# Shaping a minibinder for a phosphatase-like domain

The target is the beta-lactamase hydrolase-like protein phosphatase-like domain-containing protein from Roseobacteraceae.

Target sequence: MTAQISTDDLPLIHALGFRSVMCNRPDGETQDQQLFAAIAQAADNVEMVSCYLPVPREGPSPETISSFLEALDTLPKPILAYCASGERSKRLFEKAHSEKSDTT

Starting binder: SSSFFFVFRGSEEDYREIEREMEEIFEELRRGRDREEVAEKFLELLKKMAELGMVAIPPEEEEAAELFRAALRVARRRMEQ

Backbone model:
């Protein structure tokens, strides 16, 4: 059984101060995975912004990285990112950080 | 270096301090420290990380996910008192 954020956890996450949730896990990777639509509904119920930005197993494309940088600019902070695996998330964050450093 | 957090807007010193605190938390868990006590430390670290913009939780990393849920349980109890 994979550990995941329950829809019941969203009110507590909001109470901790988070204002956005980002899902980087593609829907349907496991049988017991909650779909993004369910997370989005729960976030809306507590007035949190939700964002679906899936990172496929082969890693983030340049378009995925660009969308991630835009989300970091526009989403209400703090953001809680819900990831599929550490390796895919690490690659996304490292590439995004490198590109932010390269821009003016 | 861990796969379950990301600090976006902090200085290099902020990042190193968070990494140091995170390593201490996981060393305490490996030594058999009570997860709920460690979760209290982790909850405070989460608040610090959130002030720097973003926290990433890799749900397939079972130990990190369980620690996060323990921190949520601590927060729930504090709000019910």
């Amino acid at each position: 059984m994979t550990a995941q954020i329950s829809t019941d956890d969203l009110p507590l996450i909001h109470a901790l101060g988070f204002r956005s949730v980002m899902c980087n896990r593609p829907d349907g990777e496991t049988q017991d995975q909650q779909l993004f639509a369910a997370i989005a509904q729960a976030a809306d119920n507590v007035e949190m912004v939700s964002c679906y930005l899936p990172v496929p197993r082969e890693g983030p494309s340049p378009e995925t990285i660009s969308s991630f940088l835009e989300a970091l600019d526009t989403l209400p902070k703090p953001i809680l990112a819900y990831c599929a695996s550490g390796e895919r998330s690490k690659r996304l964050f490292e590439k995004a950080h490198s590109e932010k450093s390269d821009t003016t | 270096s861990s796969s379950f957090f990301f600090v976006f807007r902090g200085s290099e010193e902020d990042y190193r301090e968070i990494e140091r605190e995170m390593e201490e938390i996981f060393e305490e868990l490996r030594r058999g420290r009570d997860r709920e006590e460690v979760a209290e430390k982790f909850l405070e670290l989460l608040k610090k990380m959130a002030e720097l913009g973003m926290v990433a939780i890799p749900p397939e990393e079972e130990e990190a996910a369980e620690l996060f849920r323990a921190a949520l349980r601590v927060a729930r109890r504090r709000m019910e008192q």

Every structure and outcome here is computed, so each is a plausible estimate rather than a measurement.

## The central strand and its flanking helices

Problem: Each round mutates the template, the best binder so far, beginning with the starting sequence. Should we expect G53I and R76M to leave binding intact, or change it?

Solution: The prediction is a large change for the worse. In the template, loop residue G53 makes a backbone hydrogen bond with target I79, and R76 on helix 3 rests against target L12. The variant cannot be placed reliably, so its contacts offer no explanation. The template stays.

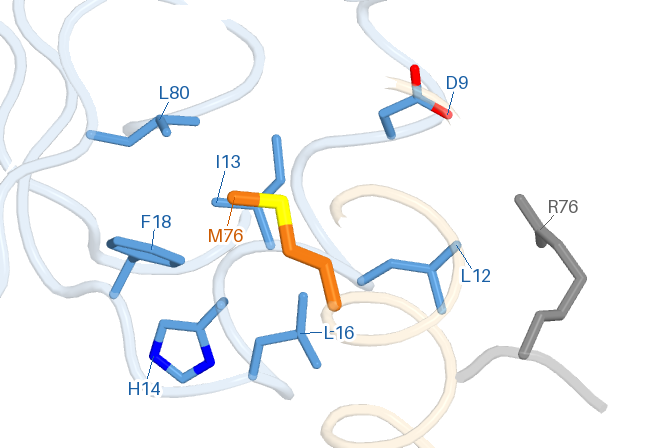
R76M laid onto the earlier pose near target D9, L12 and L16, with the old side chain gray, the new one orange and target residues blue. These views use one predicted model apiece and draw its polar contacts as dashes; the description keeps to bonds found in a majority of the models.

Problem: With P59S and A65M, does the binder hold on as well as before?

Solution: Yes, and it is predicted to hold better. On strand 2, P59 only packed against the target, whereas S59 hydrogen-bonds to target Q4 and the C83 backbone. Serine offers a hydroxyl and a backbone NH, both missing from proline. On helix 3, M65 reaches target A3, Q4 and I5, where alanine had no lasting contact. Either may help, and both enter the template.

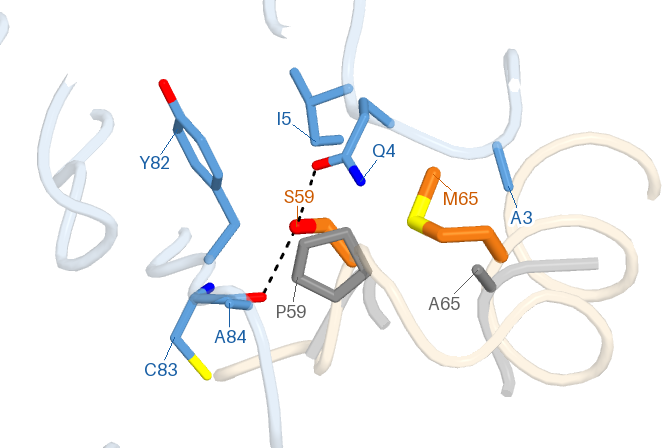
P59S and A65M beside target A3, Q4, I5 and C83.

Problem: What is the expected effect of A56V and P58V?

Solution: They are expected to enhance binding. The pose shifts as strand 2 changes partners. A56 lay against target F93, but V56 meets target F18 and L80 and pairs with the backbone of I79 and A81. P58 touched target S85, but V58 pairs with target A81 and C83. Valine's preference for strands plausibly supports this arrangement. Both mutations carry forward.

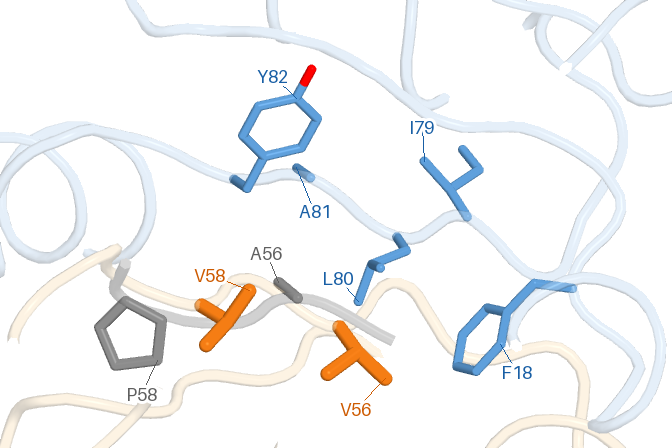
A56V and P58V near target F18 and I79 to Y82, with the old binder laid onto the new pose.

Problem: Do Y15N and V55W enhance binding?

Solution: No, predicted binding falls sharply. On helix 1, N15 loses tyrosine's contact with target H97. On strand 2, W55 keeps valine's partners, target L72 and I79, and adds F68, A81 and F93, yet binder M54 loses its backbone bond to target I79. The bulky ring may disturb the pairing, though Y15N could matter too. Neither is kept.

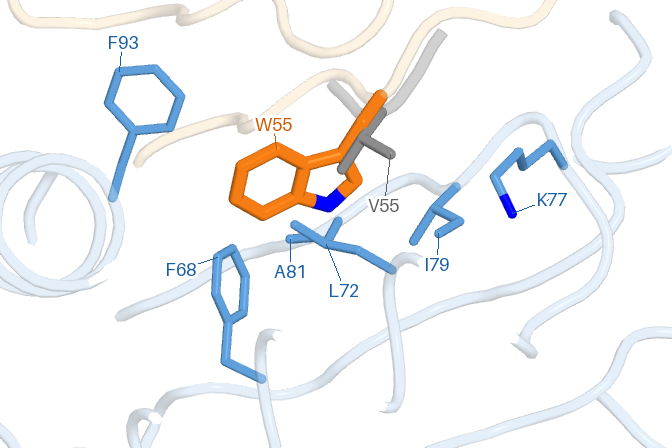
V55W among target F68, L72, I79 and F93.

Problem: Would G53I with E60M bind better or worse than the template?

Solution: Far worse, by prediction. Position 53 only grazes the target either way. In the loop after strand 2, E60 has a salt bridge to target R25 and hydrogen bonds to the target backbone at I5 and C83. Nonpolar M60 loses all three. Isoleucine may also strain a loop that suits glycine. The template stands.

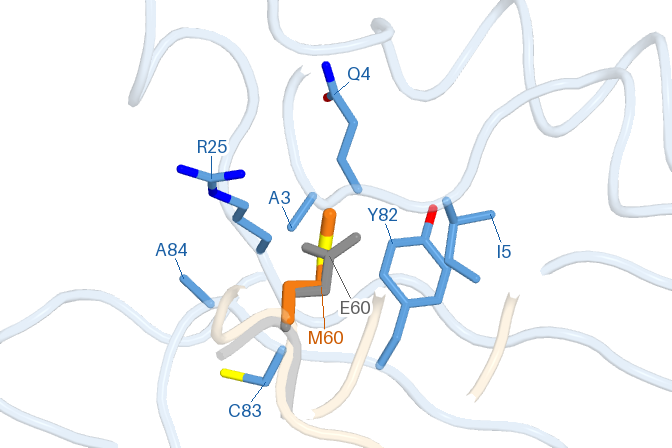
E60M near target Q4, I5, R25 and C83.

Problem: Are M54R and S59M likely to hurt the interaction?

Solution: Yes, the predicted harm is large. Loop residue M54 makes a backbone bond to target I79, while R54 instead lies against target K77, another positive residue. S59 sits against target S85, while M59 merely brushes C83. Both ends of strand 2 seem to loosen, and the pair is dropped.

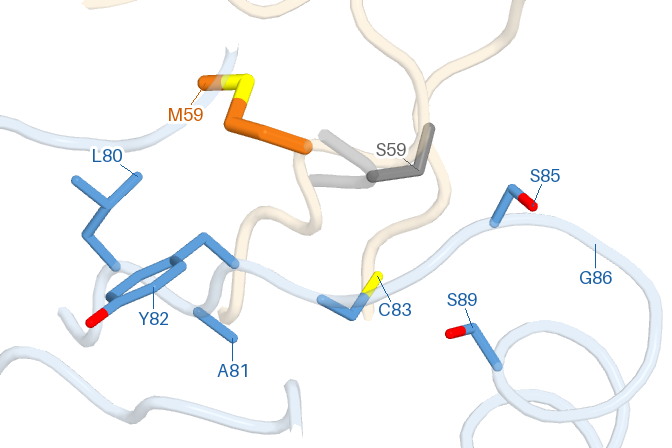
S59M beside target C83, S85 and G86.

## Helix 2, the strands and their loops

Problem: Should we expect F6E and L46K to change binding?

Solution: Yes, it is computed to be much worse. F6 on strand 1 only skims target F93, and L46 on helix 2 rests on target L16. Charges may suit neither these nonpolar surroundings nor the binder's own fold, but the variant has no trustworthy pose to inspect. We keep the template.

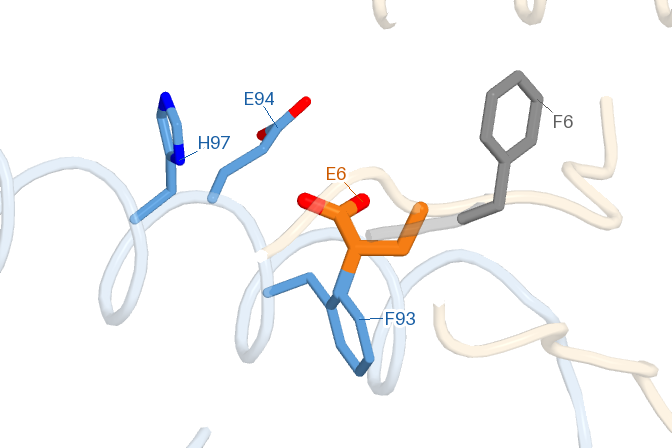
F6E near target F93, E94 and H97.

Problem: With R9G and G53N, does the binder hold on as well?

Solution: Yes, about as well in the prediction. Both loop positions are peripheral: G9 gives up arginine's faint contact with target D73 and K100, while N53 settles against target K77, which glycine only grazed. Asparagine adopts glycine-like turns more readily than isoleucine, perhaps explaining why it is tolerated. The template is unchanged.

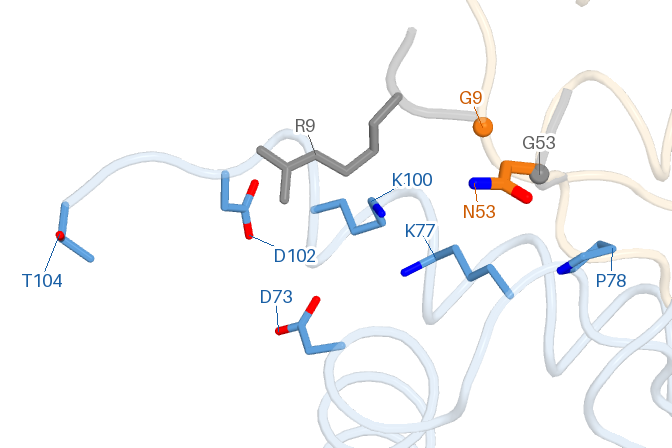
G53N and R9G near target D73, K77, P78 and K100.

Problem: What effect is expected from L43I and A50G?

Solution: They are expected to diminish binding. Both lie on helix 2, where position 43 touches target L16 either way. A50 nestles against target G17, F18 and P78, but G50 hardly reaches P78. Losing that methyl group may leave a gap and soften the helix. Neither carries forward.

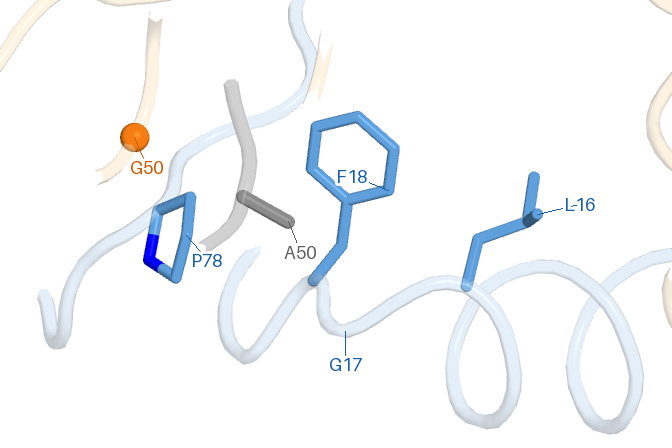
A50G facing target G17, F18 and P78.

Problem: Do R9T and E60I enhance binding?

Solution: No, they reduce modelled binding. T9 loses arginine's slight contacts. I60 keeps the backbone bond to target C83, but cannot reproduce glutamate's salt bridge to target R25 or its hydrogen bond to I5. That lost polarity is a plausible cost, and the template stays.

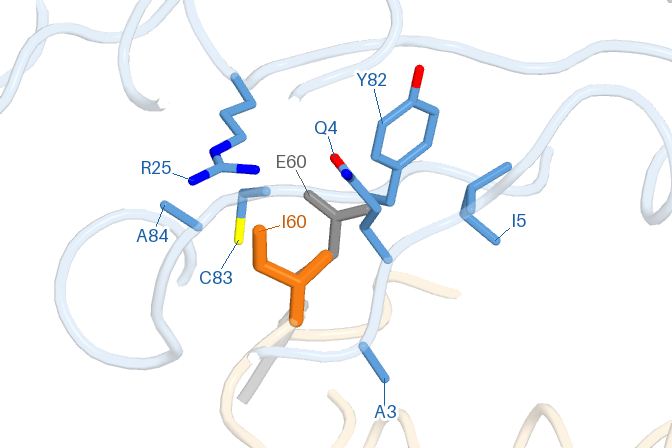
E60I beside target I5, R25, Y82 and C83.

Problem: Would V56A with V58A bind better or worse than the template?

Solution: Much worse, says the prediction. The valines' backbone bonds to target I79, A81 and C83 disappear, along with their packing against F18, L80 and Y82. The pose shifts, leaving both alanines in glancing contact. The branched side chains apparently help hold the backbone where it can pair, and they remain.

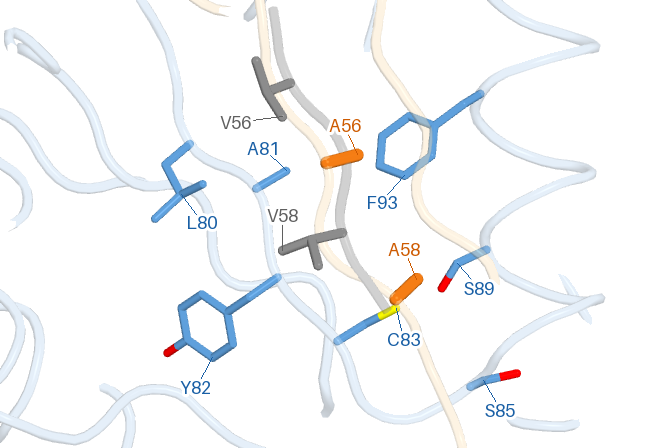
V56A and V58A near target L80, A81, Y82 and C83.

Problem: Are S2Y and S59F likely to hurt the interaction?

Solution: No, it is predicted to stay about the same. Near the binder's N-terminus, S2 brushed target G86, and Y2 finds no stable partner. F59 keeps serine's contact with target S85 and adds C83, G86 and F93. Touching more surface brings this pair no evident gain, so the template stands.

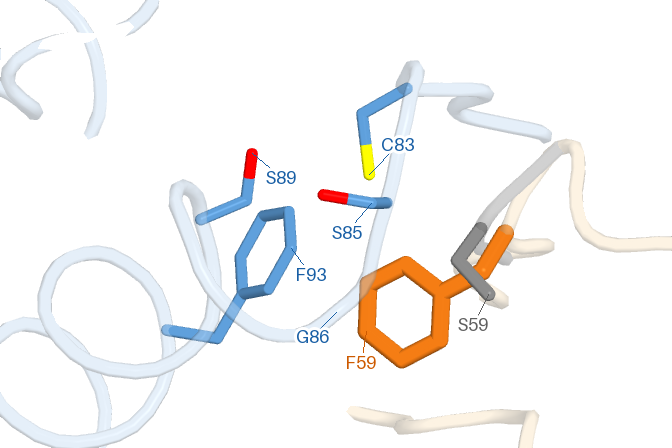
S59F among target C83, S85, G86 and F93.

Problem: With I57A and E60S, does the binder hold on as well as before?

Solution: Yes, modelled binding is similar. On strand 2, A57 keeps isoleucine's contact with target F93 and trades S89 for A81. S60 loses the salt bridge to target R25 but hydrogen-bonds to the target backbone at A3, C83 and A84, which may compensate. The pair is not adopted.

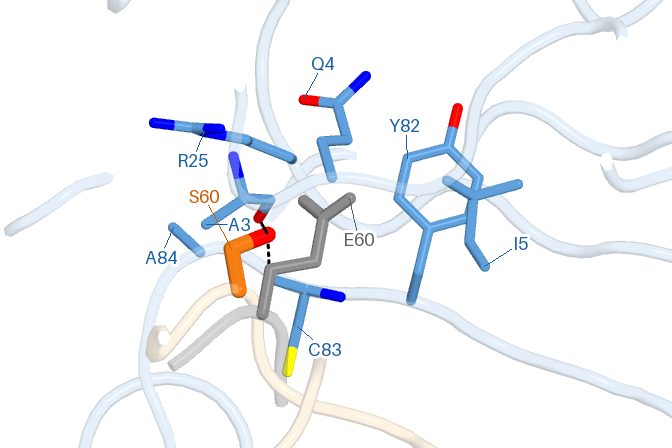
E60S near target A3, R25, C83 and A84.

## Strand 1, helix 3 and the acidic loop

Problem: Should we expect F5Q and M65T to leave binding intact?

Solution: No, we should expect it to worsen. On strand 1, Q5 meets the same target residues as phenylalanine, S89, K90 and F93, but without an aromatic ring. M65 packed against target A3 and I5, while the shorter T65 only grazes T2 and A3. Poorer nonpolar packing at either site could be responsible. Neither is kept.

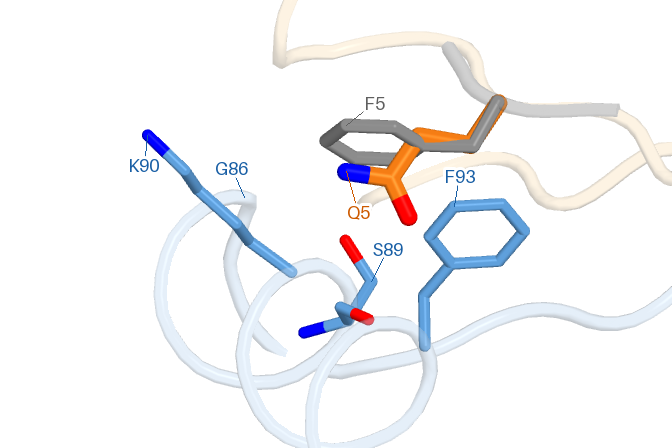
F5Q beside target S89, K90 and F93.

Problem: What is the expected effect of V7F and I57A?

Solution: They are expected to strengthen binding. V7 on strand 1 scarcely reached target F93 and A96, whereas F7 packs against both, plus L72 and K100. A57 again trades target S89 for A81, and binder F6 gains a hydrogen bond from its backbone to target H97. The ring seems to fill a largely nonpolar patch, perhaps with alanine making room. Both join the template.

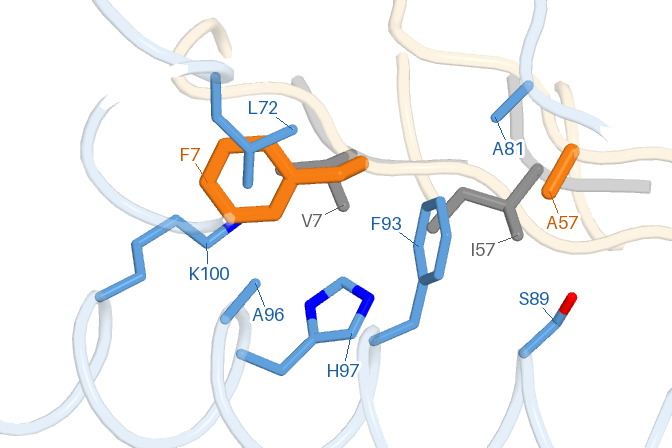
V7F and I57A among target L72, A81, F93, A96 and K100.

Problem: Do A64G and A75K enhance binding?

Solution: Yes, predicted binding improves. On helix 3, A75 only brushed target L16, while K75 lies against A15 and L16, presumably using its long hydrocarbon stem. Position 64 has no lasting contact either way, but nearby binder E61 gains a salt bridge to target R25, despite also approaching the like-charged E29. Glycine may let that loop resettle. The two effects cannot be separated, and both mutations carry forward.

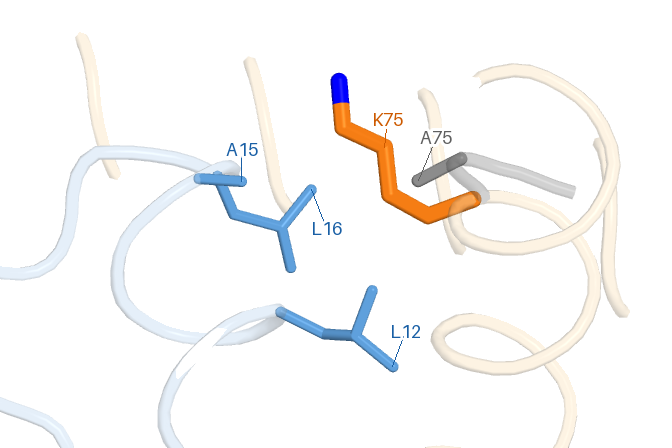
A75K facing target L12, A15 and L16.

Problem: Would F8V with E60D bind better or worse than the template?

Solution: Worse, as computed. Loop residue F8 had no stable target contact, and V8 just skims target K100. D60 keeps the salt bridge to target R25 but loses hydrogen bonds to I5 and A84, and binder E61 loses its own bridge. Aspartate may fit this network less well, though F8V could contribute. The template stays.

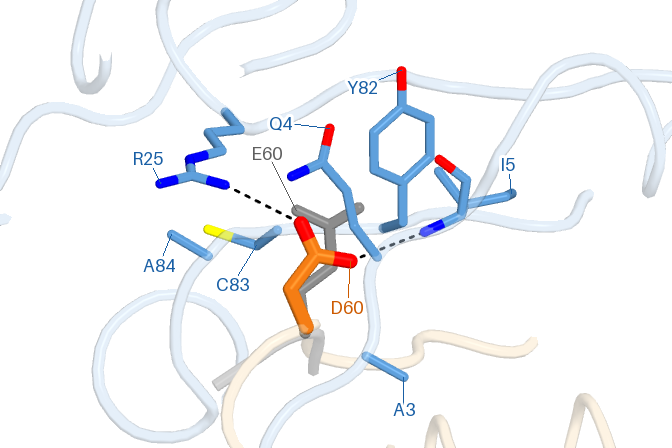
E60D near target Q4, I5, R25 and A84.

## What this target wants

The best design carries V7F, A56V, I57A, P58V, P59S, A64G, M65 from A65M, and A75K. It is predicted to bind far better than the start, with a confidently modelled interface.

Final binder: SSSFFFFFRGSEEDYREIEREMEEIFEELRRGRDREEVAEKFLELLKKMAELGMVVAVSEEEEGMELFRAALRVKRRRMEQ

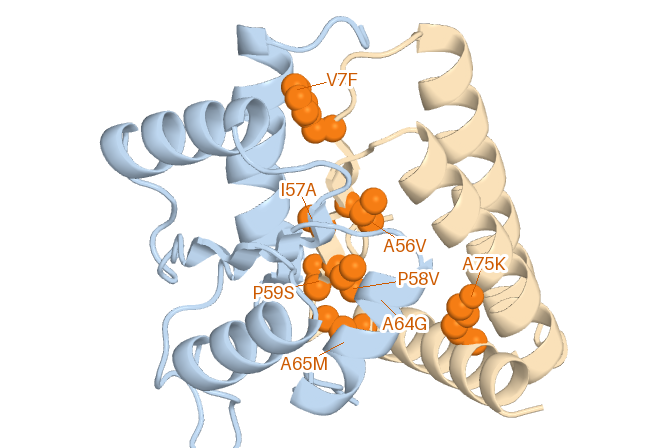
The final complex, with the target pale blue, the binder pale orange and side chains that differ from the start as orange spheres.

The predictions favor a binder strand paired with target I79, A81 and C83, with strand-forming valines at binder positions 56 and 58. Around it they favor nonpolar packing: aromatic rings at 5 and 7 against target F93, leucines at 43 and 46 against target L16, and alanine at 50 beside target F18. Long side chains at 65 and 75 let helix 3 reach the target's N-terminal loop and helix. The end of the strand and the following loop suit polar residues, with S59 and E60 bonding to the target backbone and E60 and E61 pairing with target R25.

Since mutations came in pairs, individual cautions are inferences. The predictions disfavor variants with isoleucine at 53, tryptophan at 55, alanines at both 56 and 58, glycine at 50, or charges at 6, 46 and 54. At 60, serine appears tolerable, while methionine, isoleucine and aspartate all occur in poorer designs. Above all, the predictions favor preserving the backbone pairing over adding side-chain contacts at its expense.